Let's begin with a tryptophan. It sits on a helix of our target, a DUF4326 domain-containing protein from Massilia, with an aspartate one turn along and loops rich in proline and glycine nearby.

Here is the target: MTSTTTPQRVQLSRKKGWRMPPNTISVARPGKWGNPFSVLPELAPGTPAGRYIAMPTVEEAVAAYRLWLQIDPAGQQVAQQAHASLRGHDLACWCRPGTPCHAQVLIDLVNA

And here is the starting nanobody: DVQLVESGGGLVQPGGSLRLSCVASGFHMMFYIMGWVRQAPGKGLEWVSDIDPILNTEYADSVKGRFAISRDNAKNTLYLQMNRLKPEDTAVYYCARHSPAIGIDDDPDGLIAGQGTQVTVSS

Modelled complex:
């Protein structure tokens, strides 16, 4: 049987030759698993501004996501879907390693 | 289930004031952009105002300076203070919740789940 490894964050890259590692799912915006809480106006150009909820800092945006998944009925639905789809996978996002990131929230949620 | 219950409407003379309330249940308002839209007789929905979780506000030009949106997240309640009312403000007023992005279907006008509250401005 394959060994169980602890799922990890993976940093997405646009460098030539970079490929998504095996067993890795993107949770970056604007995809299904993206954090709806964000520091505005610092969203990437072309991102629909009306679809994101402003927070003062990245730390607060990640904290809001964690709490929303735990207590809000809509967030709890997303959490159930994440459990079904993301468990056991590495999760990729643009965030630098070691910085606050919703990918770690999802890893913690679905692998606990 | 999501419920939005608007109240505080009524009949006022031009220049009068009203304060609308919207009590929400089935979700935690603290996570959402909340707003007001209105529908005048025979017309479509018109955006009035929005407020986000960190209290940034926006207003339609037609109400700017006269209306003030506010929220009390602890009471799960949204407010609209309407001053210097004009006959053009006559409408049914609805509160609206804007969904979080990503993974949830979004309506451009937001989720409108309440019956609204009638505001009539007439001499």
């Amino acid at each position: 049987m394959t060994s169980t490894t602890t799922p990890q964050r993976v940093q997405l890259s646009r460098k030539k030759g970079w490929r998504m590692p095996p067993n890795t799912i993107s949770v970056a915006r604007p995809g299904k698993w993206g954090n709806p809480f964000s520091v505005l106006p610092e969203l990437a150009p072309g991102t629909p501004a009306g679809r994101y909820i402003a927070m003062p800092t990245v730390e607060e945006a990640v904290a809001a996501y964690r709490l929303w998944l735990q207590i809000d009925p809509a967030g709890q639905q997303v959490a159930q879907q994440a459990h079904a789809s993301l468990r056991g996978h590495d999760l990729a996002c643009w965030c630098r390693p070691g910085t606050p990131c919703h990918a770690q929230v999802l890893i913690d949620l679905v692998n606990a | 289930d999501v419920q939005l219950v608007e109240s505080g409407g009524g009949l006022v003379q031009p220049g009068g004031s009203l304060r609308l309330s919207c009590v929400a249940s089935g979700f935690h308002m603290m996570f959402y952009i909340m707003g007001w839209v209105r529908q005048a007789p025979g017309k479509g929905l018109e955006w009035v105002s929005d407020i986000d979780p960190i209290l940034n506000t926006e207003y339609a030009d037609s109400v700017k300076g006269r209306f003030a949106i506010s929220r009390d997240n602890a009471k799960n309640t949204l407010y609209l203070q309407m001053n210097r009312l004009k006959p053009e403000d006559t409408a049914v007023y609805y509160c609206a919740r804007h969904s979080p992005a990503i993974g949830i279907d979004d309506d451009p006008d937001g989720l409108i789940a309440g019956q609204g509250t009638q505001v009539t401005v007439s001499s």

Numbering runs sequentially along each chain, without an antibody scheme. Every binding verdict came from scoring the interface of a predicted structure; nothing was measured.

At the outset, the binder's H28, F31 and Y32 met the target helix around W68 and the adjoining D72, while binder P53, I54 and A101 lay along the target loop from R51 to P56. Each mutant was built on the best design so far, which I'll call the current lead.

## Mutant 1: I33K

I33K left predicted binding essentially unchanged. The isoleucine had only grazed target G50 and Y52, and the lysine found no lasting partner, so there was apparently little to lose. The starting design stayed.

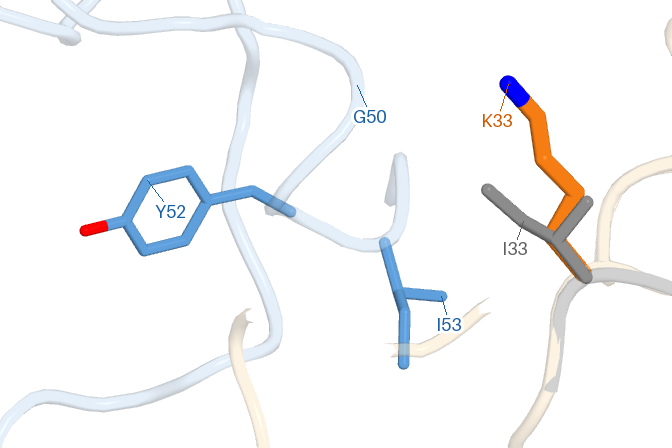
I33K beside target G50, Y52 and I53, with the old side chain gray, the new one orange and target residues blue. In every panel, a dashed line is a polar contact in that particular model; the text goes by what most predictions agree on, which may be fewer bonds.

## Mutant 2: Y32E

Y32E was predicted to weaken binding greatly. The tyrosine had hydrogen-bonded to target W68 and D72; with glutamate, the binder could not be placed reliably. Losing the ring and putting a negative charge beside an aspartate may both have mattered.

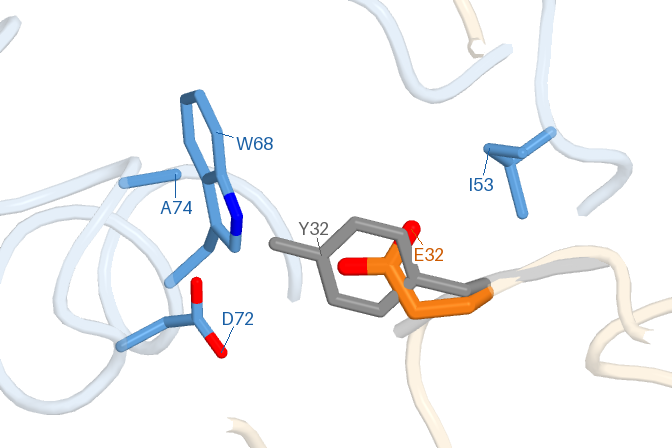
Y32E laid onto the earlier pose, near target W68 and D72.

## Mutant 3: H28Y/F31Y

H28Y/F31Y scored far below the current lead. H28 had rested against target I71 and D72, and F31 had nestled among target F37, L67, W68, I71 and D72. No dependable pose remained. That mostly greasy pocket might resist a hydroxyl, though either change could be responsible.

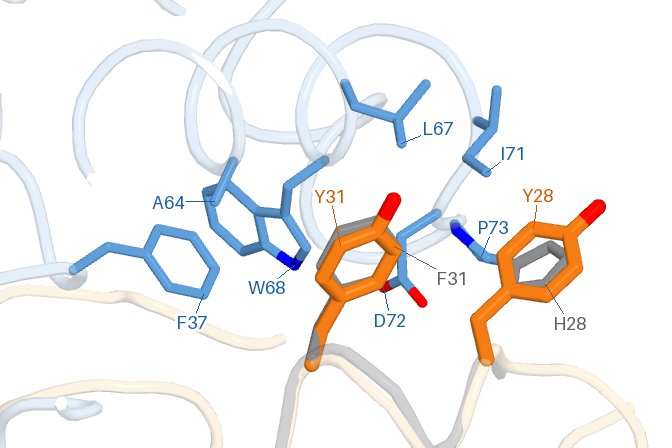
H28Y/F31Y laid onto the earlier pose, with target F37, W68, I71 and D72.

## Mutant 4: F31T/Y32L

For F31T/Y32L, the predicted effect was strongly negative, and the binder's placement became uncertain. Threonine probably filled too little of the phenylalanine's pocket, and a leucine side chain cannot supply the tyrosine's hydrogen bonds.

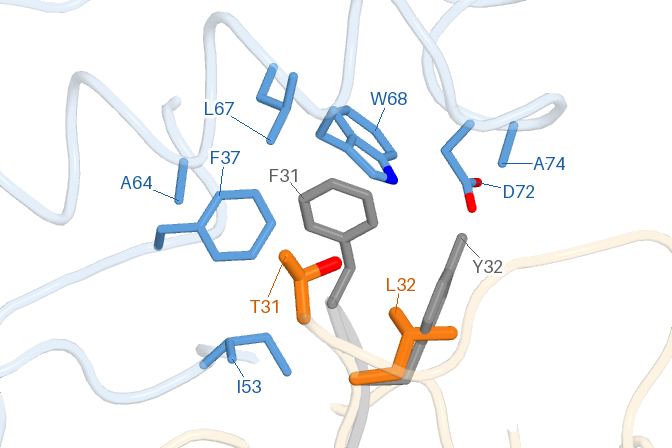
F31T/Y32L superimposed on the earlier pose, near target F37, W68 and D72.

## Mutant 5: F31L

F31L alone sharply reduced predicted binding and left no convincing pose. Notice that leucine is hydrophobic too. I infer that the pocket lined by target F37 and W68 favored the size and flat face of a phenyl ring.

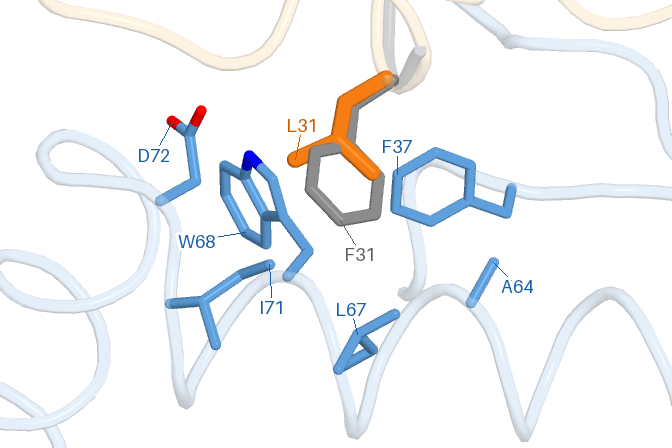
F31L laid onto the earlier pose, among target F37, L67, W68 and I71.

## Mutant 6: I33N

I33N improved predicted binding and became the current lead. Where isoleucine had merely brushed the target loop, asparagine hydrogen-bonded to the backbone of target Y52. Its short amide seemed to fit where the longer lysine had found no hold.

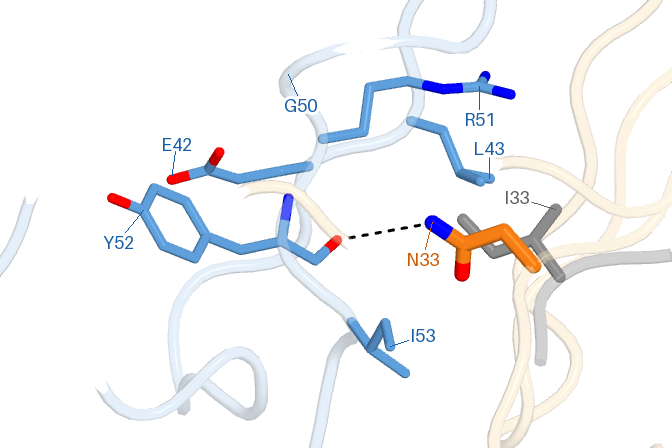
I33N beside target G50, R51, Y52 and I53.

## Mutant 7: D50T/D52F

D50T/D52F was expected to hurt binding badly. Binder D50 had skimmed target L43 and A44, and D52 target A54. Neither replacement held a contact, and binder P53 lost its packing against target M55. Perhaps the aspartates helped shape their own loop.

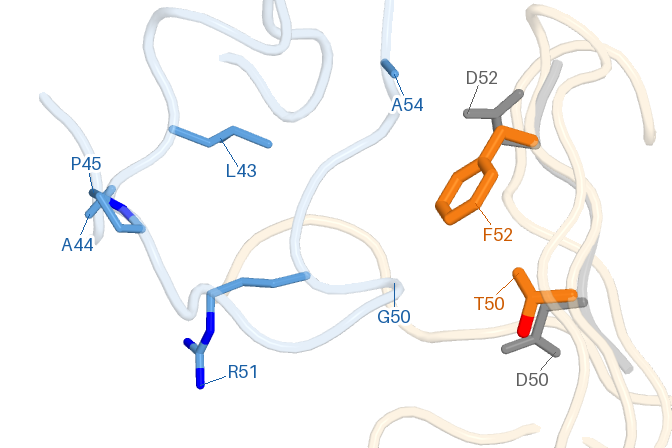
D50T/D52F with target L43, A44 and A54.

## Mutant 8: N56D/P100A

N56D/P100A scored far below the current lead. Position 56 lost a faint touch on target L43, alanine kept proline's light contacts with target P36, R51 and I53, and binder I102 gained packing against target K32. These contacts did not explain the drop.

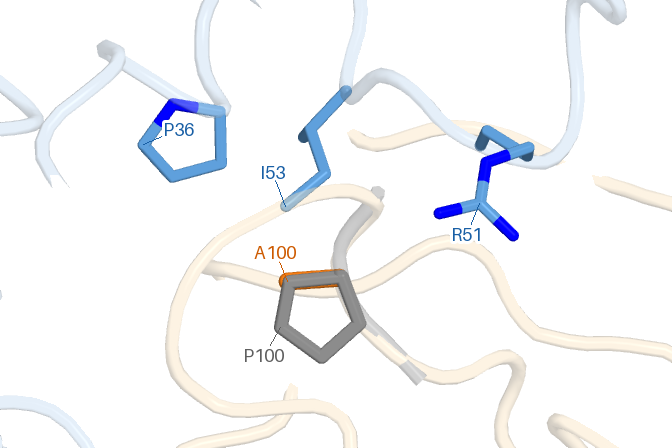
P100A near target P36, R51 and I53.

## Mutant 9: A101P/I104L

A101P/I104L was predicted to strengthen binding, and both changes were carried forward. Proline stayed against target R51 and Y52, though packing on G50 and the backbone hydrogen bond to R51 disappeared. Leucine reached target Q77 and V78, whereas isoleucine had scarcely met A74. A stiffer loop, better helix packing or both could account for the gain.

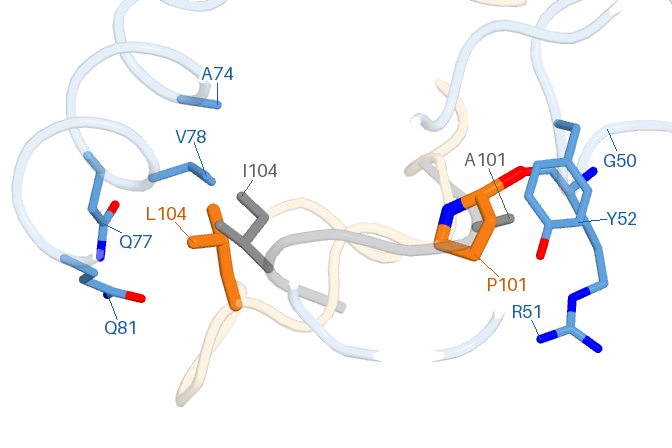
A101P/I104L with target R51, Y52, Q77 and V78.

## Mutant 10: Y32F

Y32F had a large negative predicted effect, with no trustworthy pose. This is a clean comparison, because only the hydroxyl was removed. It suggests that the hydrogen bonds to target W68 and D72 were central to the tyrosine's role.

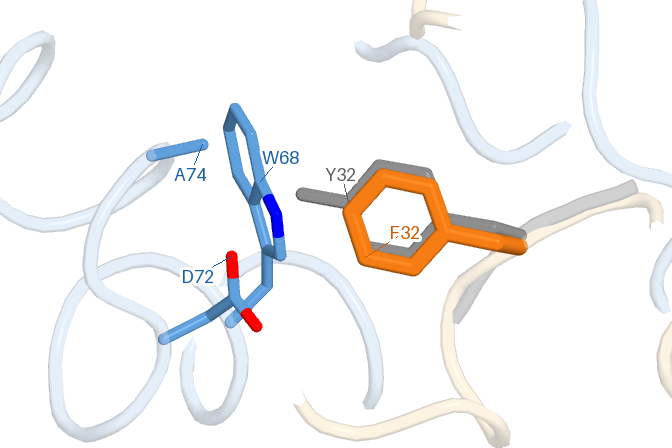
Y32F beside target W68, D72 and A74.

## Mutant 11: H28F/N33V

H28F/N33V reduced predicted binding. Phenylalanine preserved histidine's contacts with target I71 and D72. Valine, however, gave up the hydrogen bond to target Y52 for a glancing touch on A49, and binder L104 lost target V78. The missing bond was a plausible cause, though not an isolated one.

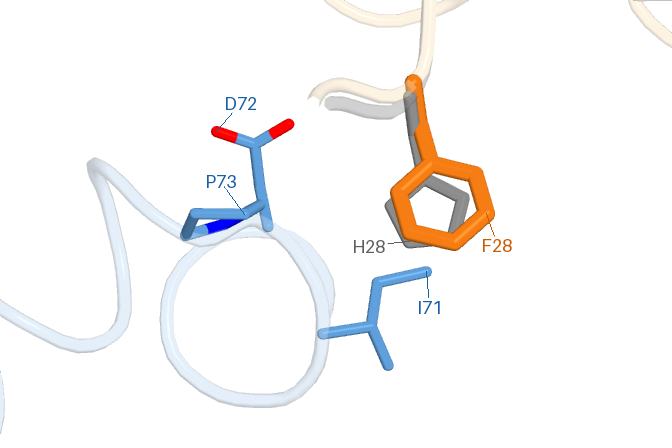
H28F near target I71, D72 and P73.

## Mutant 12: F31Y/Y32V

With F31Y/Y32V, predicted binding fell steeply, and no reliable arrangement emerged. The pair added a hydroxyl at the hydrophobic pocket and removed the one that bonded to target W68 and D72, probably a poor match at both places.

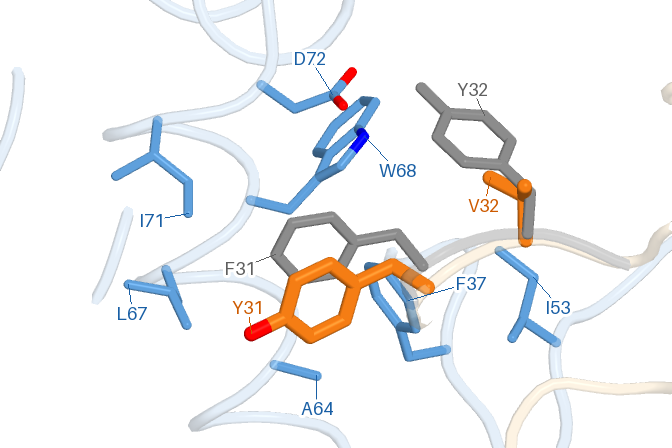
F31Y/Y32V overlaid on the earlier pose, with target F37, W68 and D72.

## Mutant 13: G26V/I102Y

G26V/I102Y scored about level with the current lead and was not kept. Position 26 still just grazed target P73. Position 102 traded target P36 and W68 for P30 and Y52, hydrogen-bonding to the latter, while binder P100 lost target I53. Gains and losses may have cancelled.

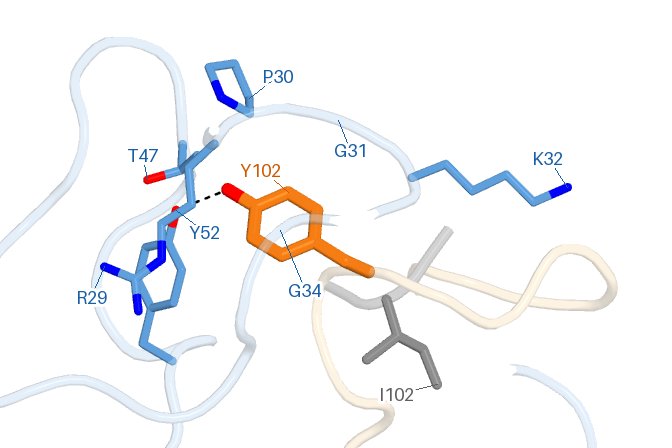
I102Y with target P30, K32 and Y52.

## Mutant 14: N33F/I102L

N33F/I102L was predicted to weaken binding severely, leaving the pose unresolved. Phenylalanine could not replace asparagine's bond to the target Y52 backbone and may have crowded that loop. Leucine might also have disturbed packing against target P36 and W68.

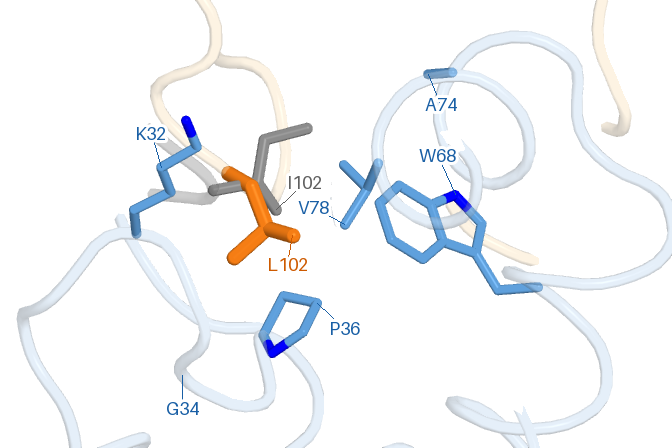
I102L near target K32, P36 and W68.

## Mutant 15: Y32S/G103A

Predicted binding was much reduced by Y32S/G103A. Serine only brushed target I53, its hydroxyl presumably unable to reach W68 and D72. Alanine added a faint touch on target V78, while binder P100, I102 and L104 each lost a packing contact.

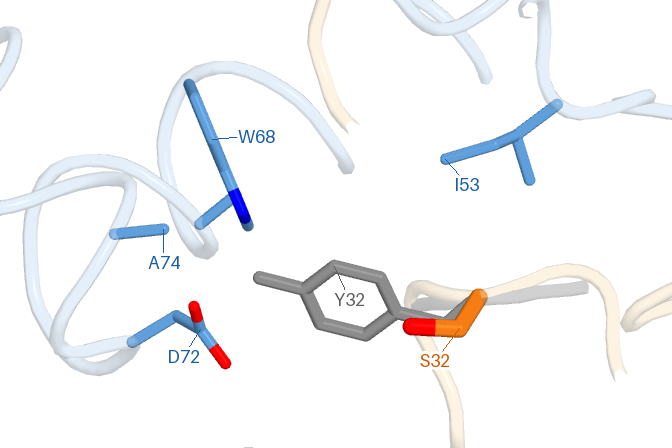
Y32S with target I53, W68 and D72.

## Mutant 16: H28F/D105E

H28F/D105E scored above the current lead and replaced it. F28 kept the packing on target I71 and D72 and the backbone hydrogen bond to D72; neither acid at 105 held a contact. The pose shifted, bringing binder I102 against target K32 and moving L104 from target V78 to W68. That repacking may have helped, but neither change earned sole credit.

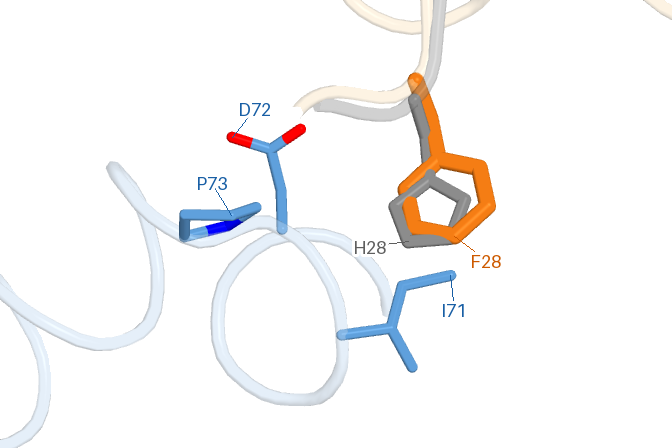
H28F beside target I71, D72 and P73.

## Mutant 17: D52V/I102P

The predicted effect of D52V/I102P was heavily negative. Valine lost a slight contact with target A54, and proline kept target P36 and W68 but lost K32. As the binder shifted, its N33 hydrogen bond vanished, along with some packing by I54 and P100. The disturbance seemed to spread beyond the changed sites.

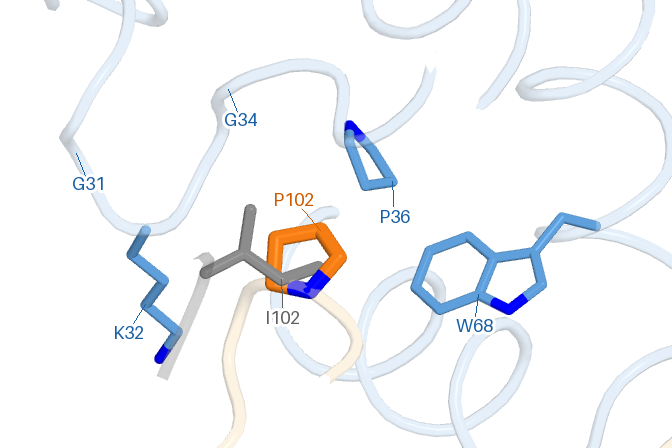
I102P with target K32, P36 and W68.

## Mutant 18: N56I

N56I was expected to hurt binding. Asparagine's light contacts with target L43 and A54 disappeared, the pose moved, and binder I102 and L104 came off target K32 and W68, respectively. A peripheral residue may thus have influenced how the whole binder sat.

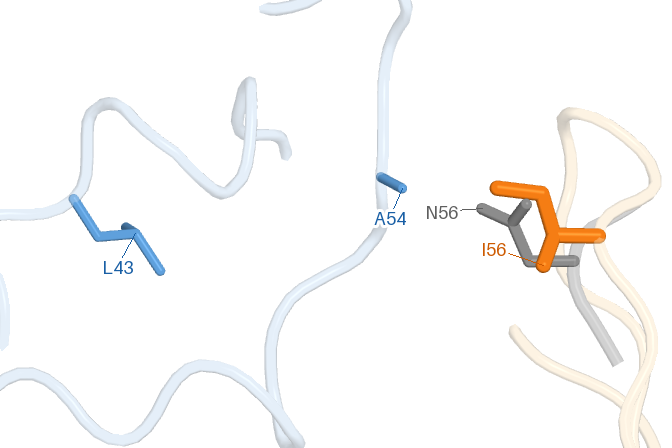
N56I near target L43 and A54.

## What the predictions favored

The best design was mutant 16, carrying H28F/I33N/A101P/I104L/D105E. It scored far above the start, with a confidently predicted interface.

Here is its sequence: DVQLVESGGGLVQPGGSLRLSCVASGFFMMFYNMGWVRQAPGKGLEWVSDIDPILNTEYADSVKGRFAISRDNAKNTLYLQMNRLKPEDTAVYYCARHSPPIGLEDDPDGLIAGQGTQVTVSS

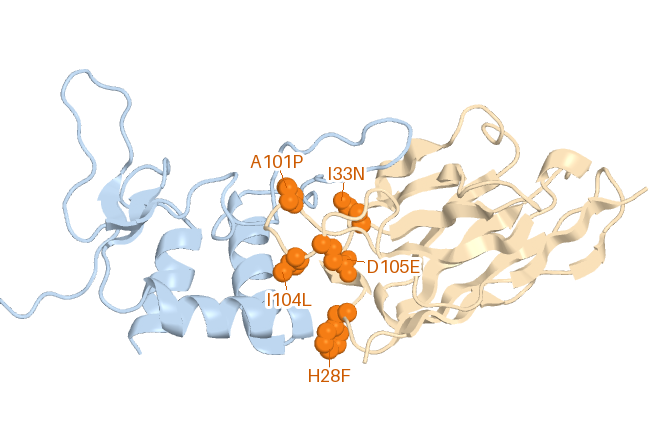
The final complex, target pale blue and binder pale orange, with side chains that differ from the start as orange spheres.

So what does this target want from a binder? Above all, the predictions favored phenylalanine at 31, in the pocket around target F37, L67, W68 and I71, and tyrosine at 32, reaching target W68 and D72 with its hydroxyl. At 33 they favored a short amide that could bond to the target's Y52 backbone.

Around that core, they favored hydrophobic packing: binder F28 on target I71, binder P53 and I54 along the target loop, prolines at 100 and 101, and aliphatic side chains at 102 and 104 against target W68. That evidence was softer, since it came from contacts and paired changes.

As for what to avoid, every mutant that altered binder F31 or Y32 scored far lower, even with a conservative change. Mutants replacing binder D50, D52 or N56 also lost ground, so the predictions favored keeping those polar residues, however little they touched the target.